Client: Which surface of the target, the Lmo1110 protein, does this 64-residue minibinder cover?

The target is MSGLTAELYELGFNCGIELEIYIQDTGIYTSLIIEGFRKGVDEPYQYDFYKQTFYPHYPNKVTVYGEHLRPSQLIERVERYFINRKKYMSERRNNT

The starting binder is DEEAREPARRMLRINRAHVEIQPGSQAAENAIEHLKESLREMGDEELLRQVEAIERRRERRRRQ

The predicted pose of the binder on its target:
Amino acid sequence: MSGLTAELYELGFNCGIELEIYIQDTGIYTSLIIEGFRKGVDEPYQYDFYKQTFYPHYPNKVTVYGEHLRPSQLIERVERYFINRKKYMSERRNNT
Amino acid sequence: DEEAREPARRMLRINRAHVEIQPGSQAAENAIEHLKESLREMGDEELLRQVEAIERRRERRRRQ
Repeated sequence: MSGLTAELYELGFNCGIELEIYIQDTGIYTSLIIEGFRKGVDEPYQYDFYKQTFYPHYPNKVTVYGEHLRPSQLIERVERYFINRKKYMSERRNNT
Repeated sequence: DEEAREPARRMLRINRAHVEIQPGSQAAENAIEHLKESLREMGDEELLRQVEAIERRRERRRRQ
């Protein structure tokens, strides 16, 4: 298990493919995806961090939080996402 | 057409990985169904067969 995988695990992500795919469900129609890419076998991985929303009968919605991130930038962005999510969930807690 | 197929292939790879990590996940089930709906609208029988194989794999993993 790589250091990146361990850090992402602590942030709630499961590893699908080491260094390439990490997934966290955030709802029954929403998932956070971390996807690693490299341009060549000797190039460092860079990461996209995004949310997919896939309600039935609606187009797939992709919300991008970061693109082409290095591992340290990725971790910082994911941490920022959860801080902001907690704030929004707290603010949106009303009875209809 | 090839431009529309690349996003679908990317999602197929994601869904395949999702099934192996969390076969009991409701989000994984819903993502598979959503991708199937999209592929049916595109008329892409090859990718649809591949998603259906992922779906069968998920059912087997779920029962374990």

Consultant: It covers a face of strands and the adjoining loops. The binder's first helix lies across the target's hydrophobic I21, I23 and I33, bordered by acidic E20, D25, E35 and D48. Its second helix meets the target's loops around I28 and F54. All structures and binding changes here come from computation, not experiment.

Client: Round 1 changes the binder's R to K at position 13, H to Q at position 18 and I to S at position 21. What happens?

Consultant: Predicted binding is weaker. K13 keeps the salt bridge to the target's E20 but loses E35, while Q18 still hydrogen-bonds to its D25. Little S21 only grazes the target's N14 to G16, where isoleucine packed. Either loss could matter.

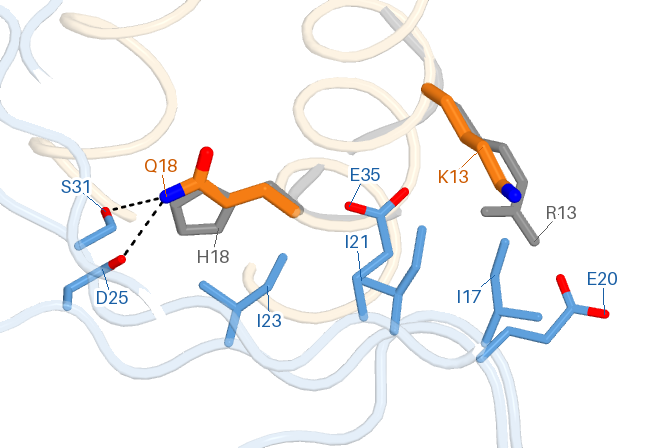
R to K at position 13 and H to Q at position 18 near target E20, D25 and E35, with old side chains gray, new ones orange and target residues blue. Each close-up shows one of several predicted models, with close polar atoms joined by dashes; a bond that most other predictions lack is treated as absent in the text.

Client: And G to F at position 24 with A to T at position 27?

Consultant: The pair is predicted to boost binding and becomes the working design. T27 keeps alanine's packing against the target's D25 and I28, reaches its F54 and hydrogen-bonds to its G27 backbone. Loop position 24 has no steady contact either way, so threonine is the likelier contributor, though neither is tested alone.

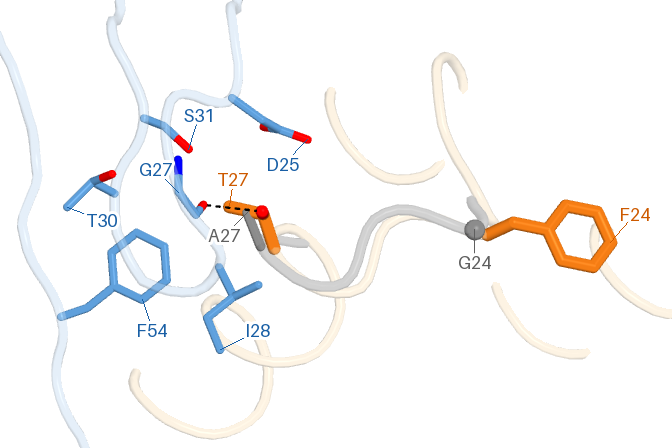
A to T at position 27 and G to F at position 24, with target D25, G27, I28 and F54.

Client: Next, R to L at position 13 and I to N at position 14?

Consultant: That is predicted to be very harmful, and the binder cannot be placed reliably. Leucine cannot replace arginine's salt bridges, and polar asparagine probably suits the target's I21 and I33 poorly.

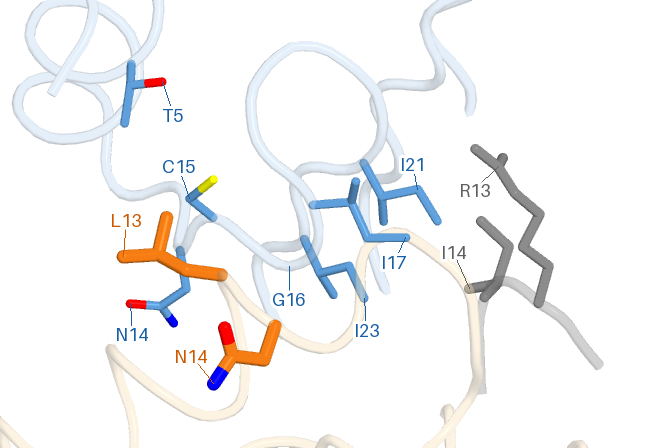
R to L at position 13 and I to N at position 14, overlaid on the earlier pose near target I21 and I23.

Client: What about A to M at position 17, I to T at position 21 and N to Q at position 30?

Consultant: They come out far behind in the prediction. M17 adds contact with the target's I17, but T21 hardly reaches the strand that isoleucine covered. Q30, longer than asparagine, loses the hydrogen bond to the target's I28 backbone.

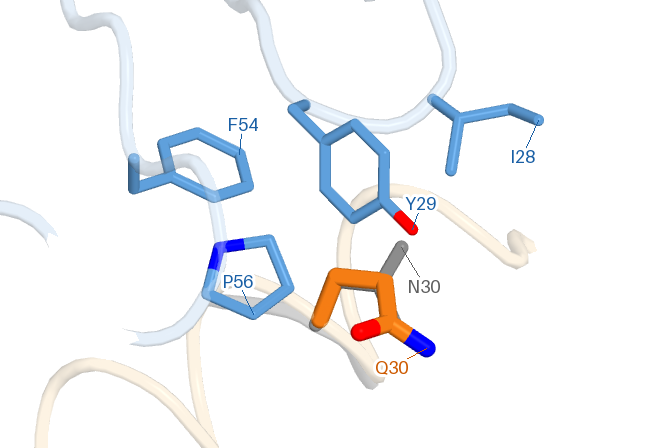
N to Q at position 30, with target I28, Y29 and F54.

Client: Round 5 has M to L at position 11 and H to N at position 34.

Consultant: Together they are predicted to be harmless, with no clear gain, so neither is kept. L11 packs against the target's N60 instead of Q52. N34 gives up the target's N60 but retains its F54 and the Y58 backbone hydrogen bond, adding another to Y55's backbone. The exchanges may balance.

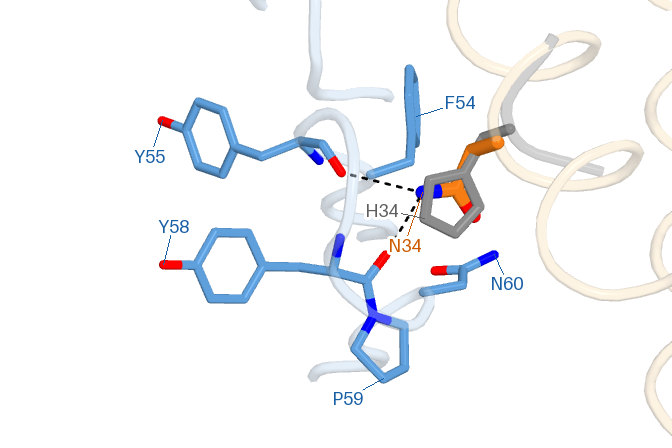
H to N at position 34, with target F54, Y55, Y58 and N60.

Client: How about R to Q at position 10, M to A at position 11 and R to E at position 13?

Consultant: This variant is predicted to bind much worse. Q10 hydrogen-bonds to the target's E35, but the arginines' salt bridges to E20, E35 and D48 vanish, and A11 loses the target's Q52. E13 also brings negative charge to an acidic patch, which probably repels it.

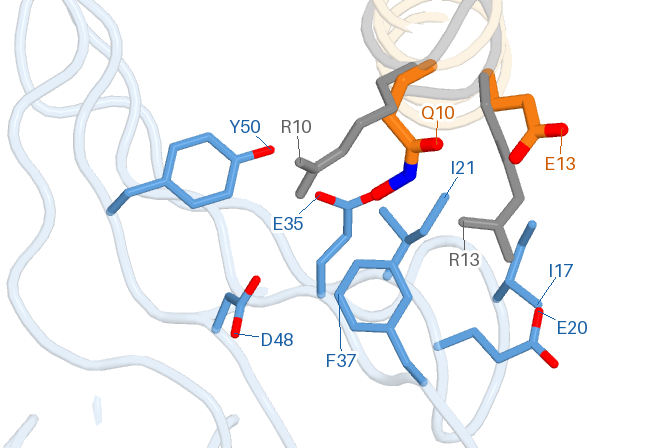
R to Q at position 10 and R to E at position 13, with target E20, E35 and D48.

Client: Take R to H at position 13, I to Y at position 14 and T to L at position 27.

Consultant: Predicted binding is far weaker, with no dependable pose. Histidine is shorter than arginine and mostly uncharged, tyrosine adds bulk, and leucine lacks threonine's hydroxyl. Any of these might be responsible.

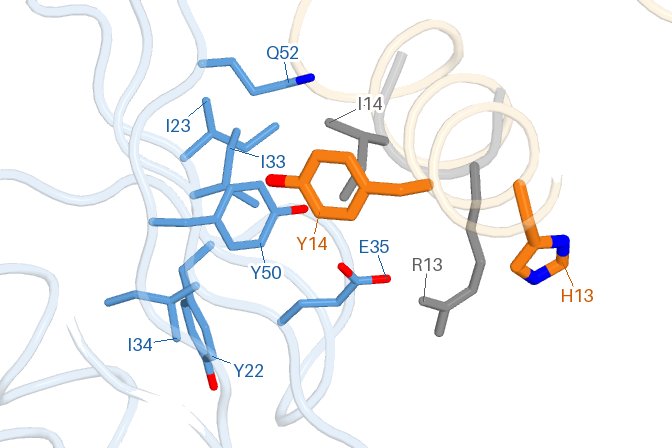
R to H at position 13 and I to Y at position 14, overlaid on the earlier pose near target I23, I33 and E35.

Client: And H to M at position 18 with Q to V at position 26?

Consultant: These are predicted to diminish binding. Both preserve the old packing, M18 against the target's I23 and V26 against its I28. Methionine, however, loses histidine's hydrogen bond to the target's D25, a plausible cost.

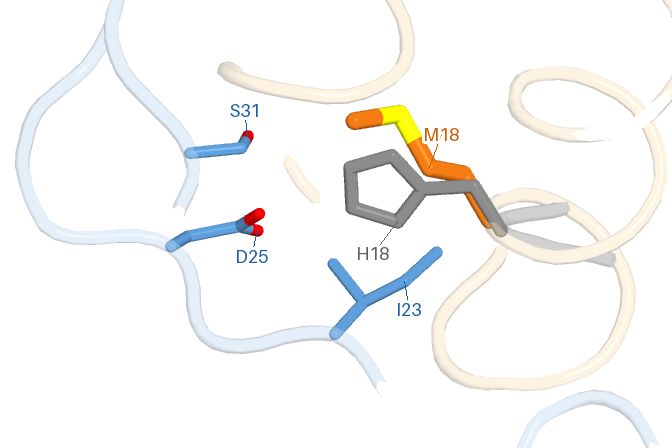
H to M at position 18, with target I23, D25 and S31.

Client: Round 9 brings I to Y at position 14, Q to H at position 26 and N to M at position 30.

Consultant: The set is predicted to be very harmful. Y14 trades the target's I21 and E35 for I23, F54 and a hydrogen bond to S31. H26 still meets the target's I28, but M30 loses the hydrogen bond to that residue's backbone and the packing against F54. The new contacts apparently do not compensate.

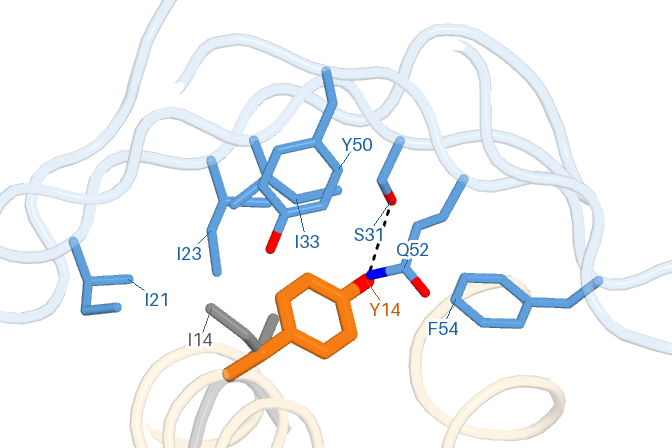
I to Y at position 14, with target I21, I23, S31, I33 and F54.

Client: What of H to N at position 18, I to L at position 21 and N to I at position 30?

Consultant: They are predicted to diminish binding sharply. On the target, N18 loses the D25 hydrogen bond, L21 loses G16, and I30 packs against I28 without bonding to its backbone. Packing seems a poor replacement for those polar links.

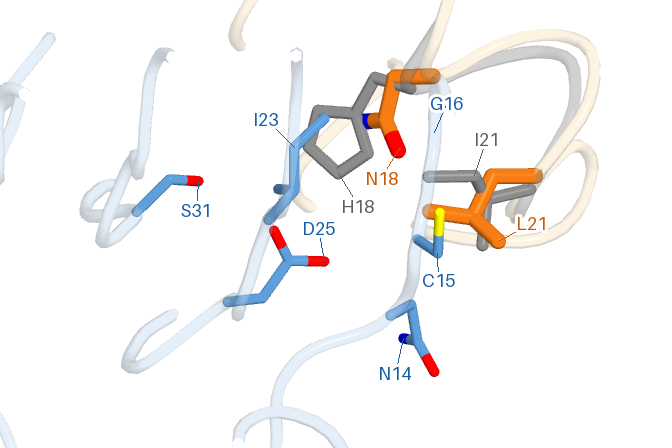
H to N at position 18 and I to L at position 21, with target G16, I23 and D25.

Client: Suppose I to M at position 14, I to L at position 21 and T to I at position 27?

Consultant: That falls far behind in the prediction, and its placement is uncertain. All are hydrophobic, so shape may matter, as may losing threonine's hydrogen bond to the target's G27.

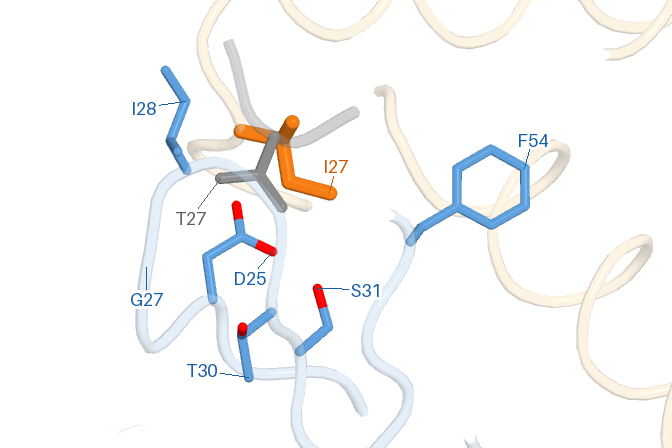
T to I at position 27, with target D25, G27 and I28.

Client: And I to L at position 21 with Q to L at position 22?

Consultant: Predicted binding is weaker. Position 22 only brushes the target before and after. The binder's L21 and A17 both lose the target's G16, suggesting that leucine's different branching fits this strand less well.

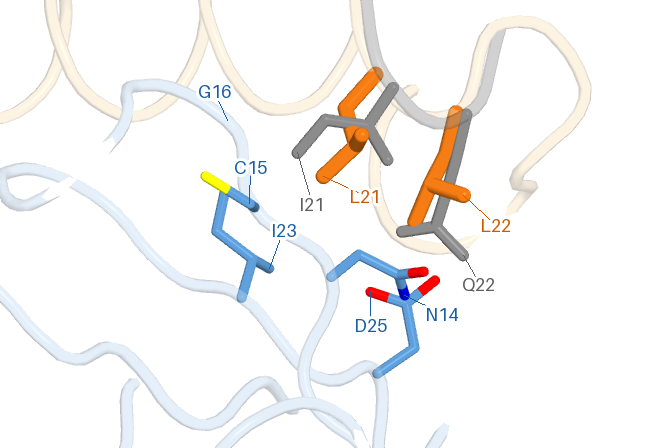
I to L at position 21 and Q to L at position 22, with target N14, C15, G16 and D25.

Client: Round 13 is R to K at position 10 and M to V at position 11.

Consultant: It is predicted to bind worse. K10 keeps the charge but loses the salt bridges to the target's E35 and D48, perhaps lacking arginine's reach. Shorter V11 only skims the target's Q52, where methionine packed.

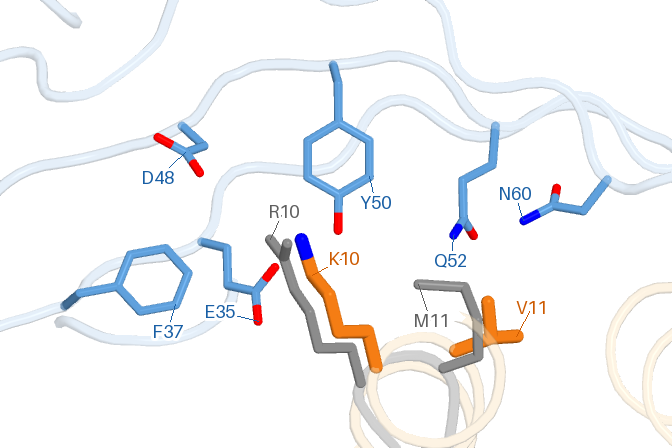
R to K at position 10 and M to V at position 11, with target E35, D48 and Q52.

Client: How do I to W at position 14, A to V at position 17 and I to L at position 21 fare?

Consultant: They are predicted to be very harmful. W14 leaves the target's I21 and E35 for I23, S31 and F54, V17 adds its I17, and L21 keeps the old contacts. The binder's R13 loses its salt bridge to E20, so extra bulk may shift the helix.

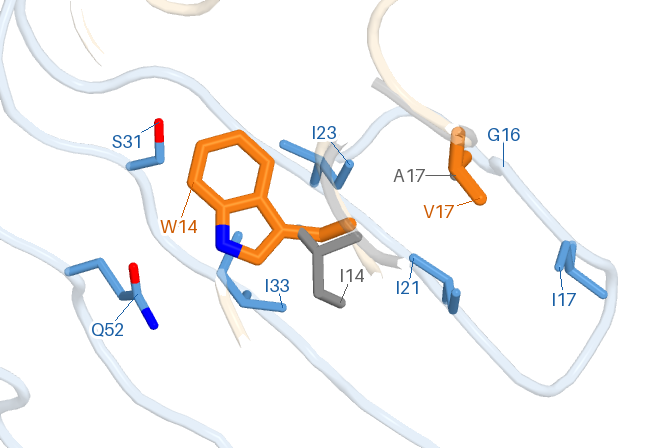
I to W at position 14 and A to V at position 17, with target I17, I21, I23 and I33.

Client: Then R to K at position 10, A to N at position 17 and A to E at position 31?

Consultant: Predicted binding is much weaker, and no trustworthy pose emerges. Besides removing an arginine, this puts polar groups where alanines met the target's I21 and F54, which could be costly.

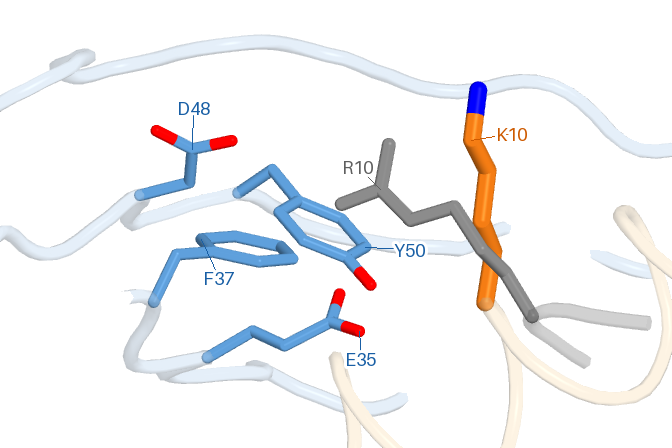
R to K at position 10, overlaid on the earlier pose near target E35, D48 and Y50.

Client: What about R to N at position 10, T to L at position 27 and H to I at position 34?

Consultant: The variant is predicted to bind far worse, with its position unresolved. It removes groups that bonded to the target's E35, D48 and the G27 and Y58 backbones, so blame cannot be apportioned.

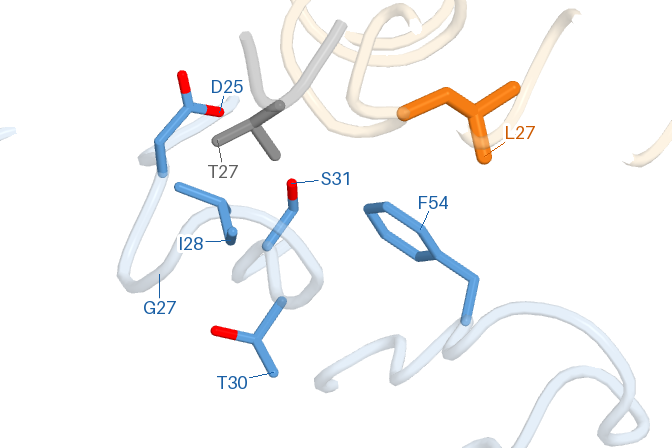
T to L at position 27, overlaid on the earlier pose near target D25, G27 and I28.

Client: And I to N at position 14 with I to L at position 21?

Consultant: They land far behind in the prediction, again without a reliable pose. L21 cost less in round 12, with a different partner, which points toward polar N14 mismatching the target's isoleucines.

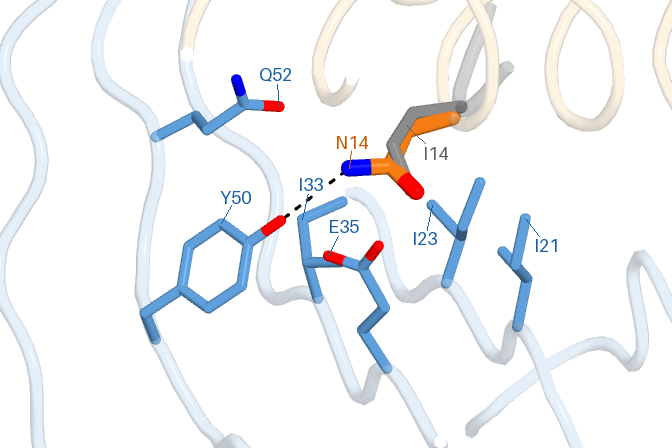
I to N at position 14, with target I21, I23 and I33.

Client: Round 18 has P to D at position 7, E to A at position 29 and A to L at position 31.

Consultant: These are predicted to be helpful and join the working design. L31 offers the target's F54 more hydrophobic surface than alanine did. D7 grazes the target's N60, unlike proline, and position 29 has no steady contact either way. The binder's M11 shifts from Q52 to N60, and its R10 loses the D48 salt bridge. Leucine may drive the gain, but no substitution is isolated.

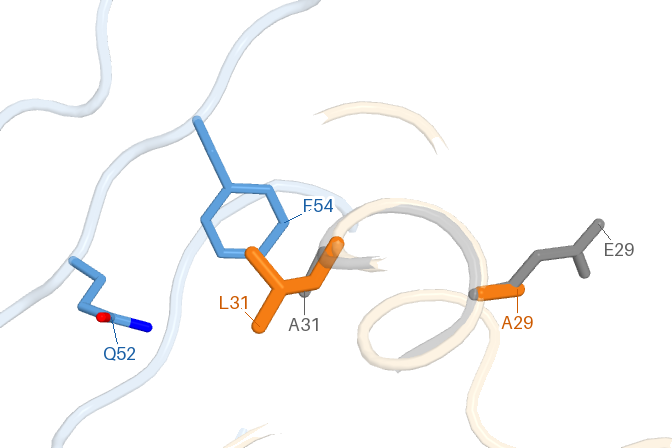
A to L at position 31 and E to A at position 29, with target Q52 and F54.

Client: Which design is best overall?

Consultant: The one combining rounds 2 and 18, which is predicted to bind far better than the start, with a confidently modelled interface.

Its sequence is DEEAREDARRMLRINRAHVEIQPFSQTAANLIEHLKESLREMGDEELLRQVEAIERRRERRRRQ

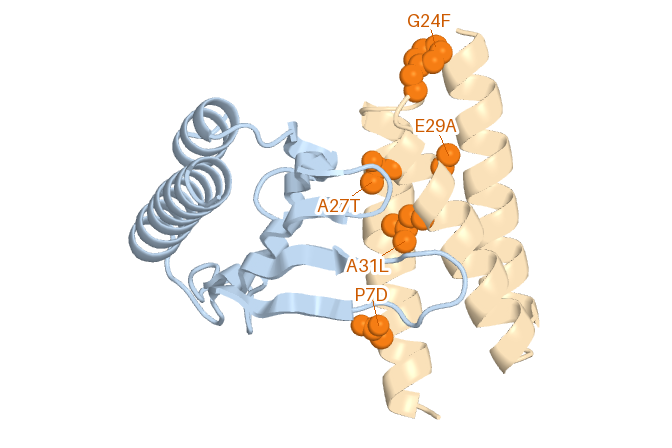
The final complex, with the target pale blue, the binder pale orange and side chains that differ from the start as orange spheres.

Client: So what does this target want?

Consultant: On the binder's first helix, the predictions favor arginines: R13 pairs with the target's E20 and E35, and R10 ends up against its E35, Y50 and Q52. They favor isoleucine at position 14 for the hydrophobic patch and at position 21 for the neighboring strand, small A17 between them, and a hydrogen-bond donor at position 18 for the target's D25.

On the second helix, they favor T27, N30 and histidine or asparagine at position 34 to bond with the target's loop backbone, plus L31 against its F54. Since substitutions always come in groups, these preferences are inferences. The predictions argue against giving up the arginines, putting polar or aromatic residues at position 14, shrinking position 21, and trading hydrogen bonds for hydrophobic bulk.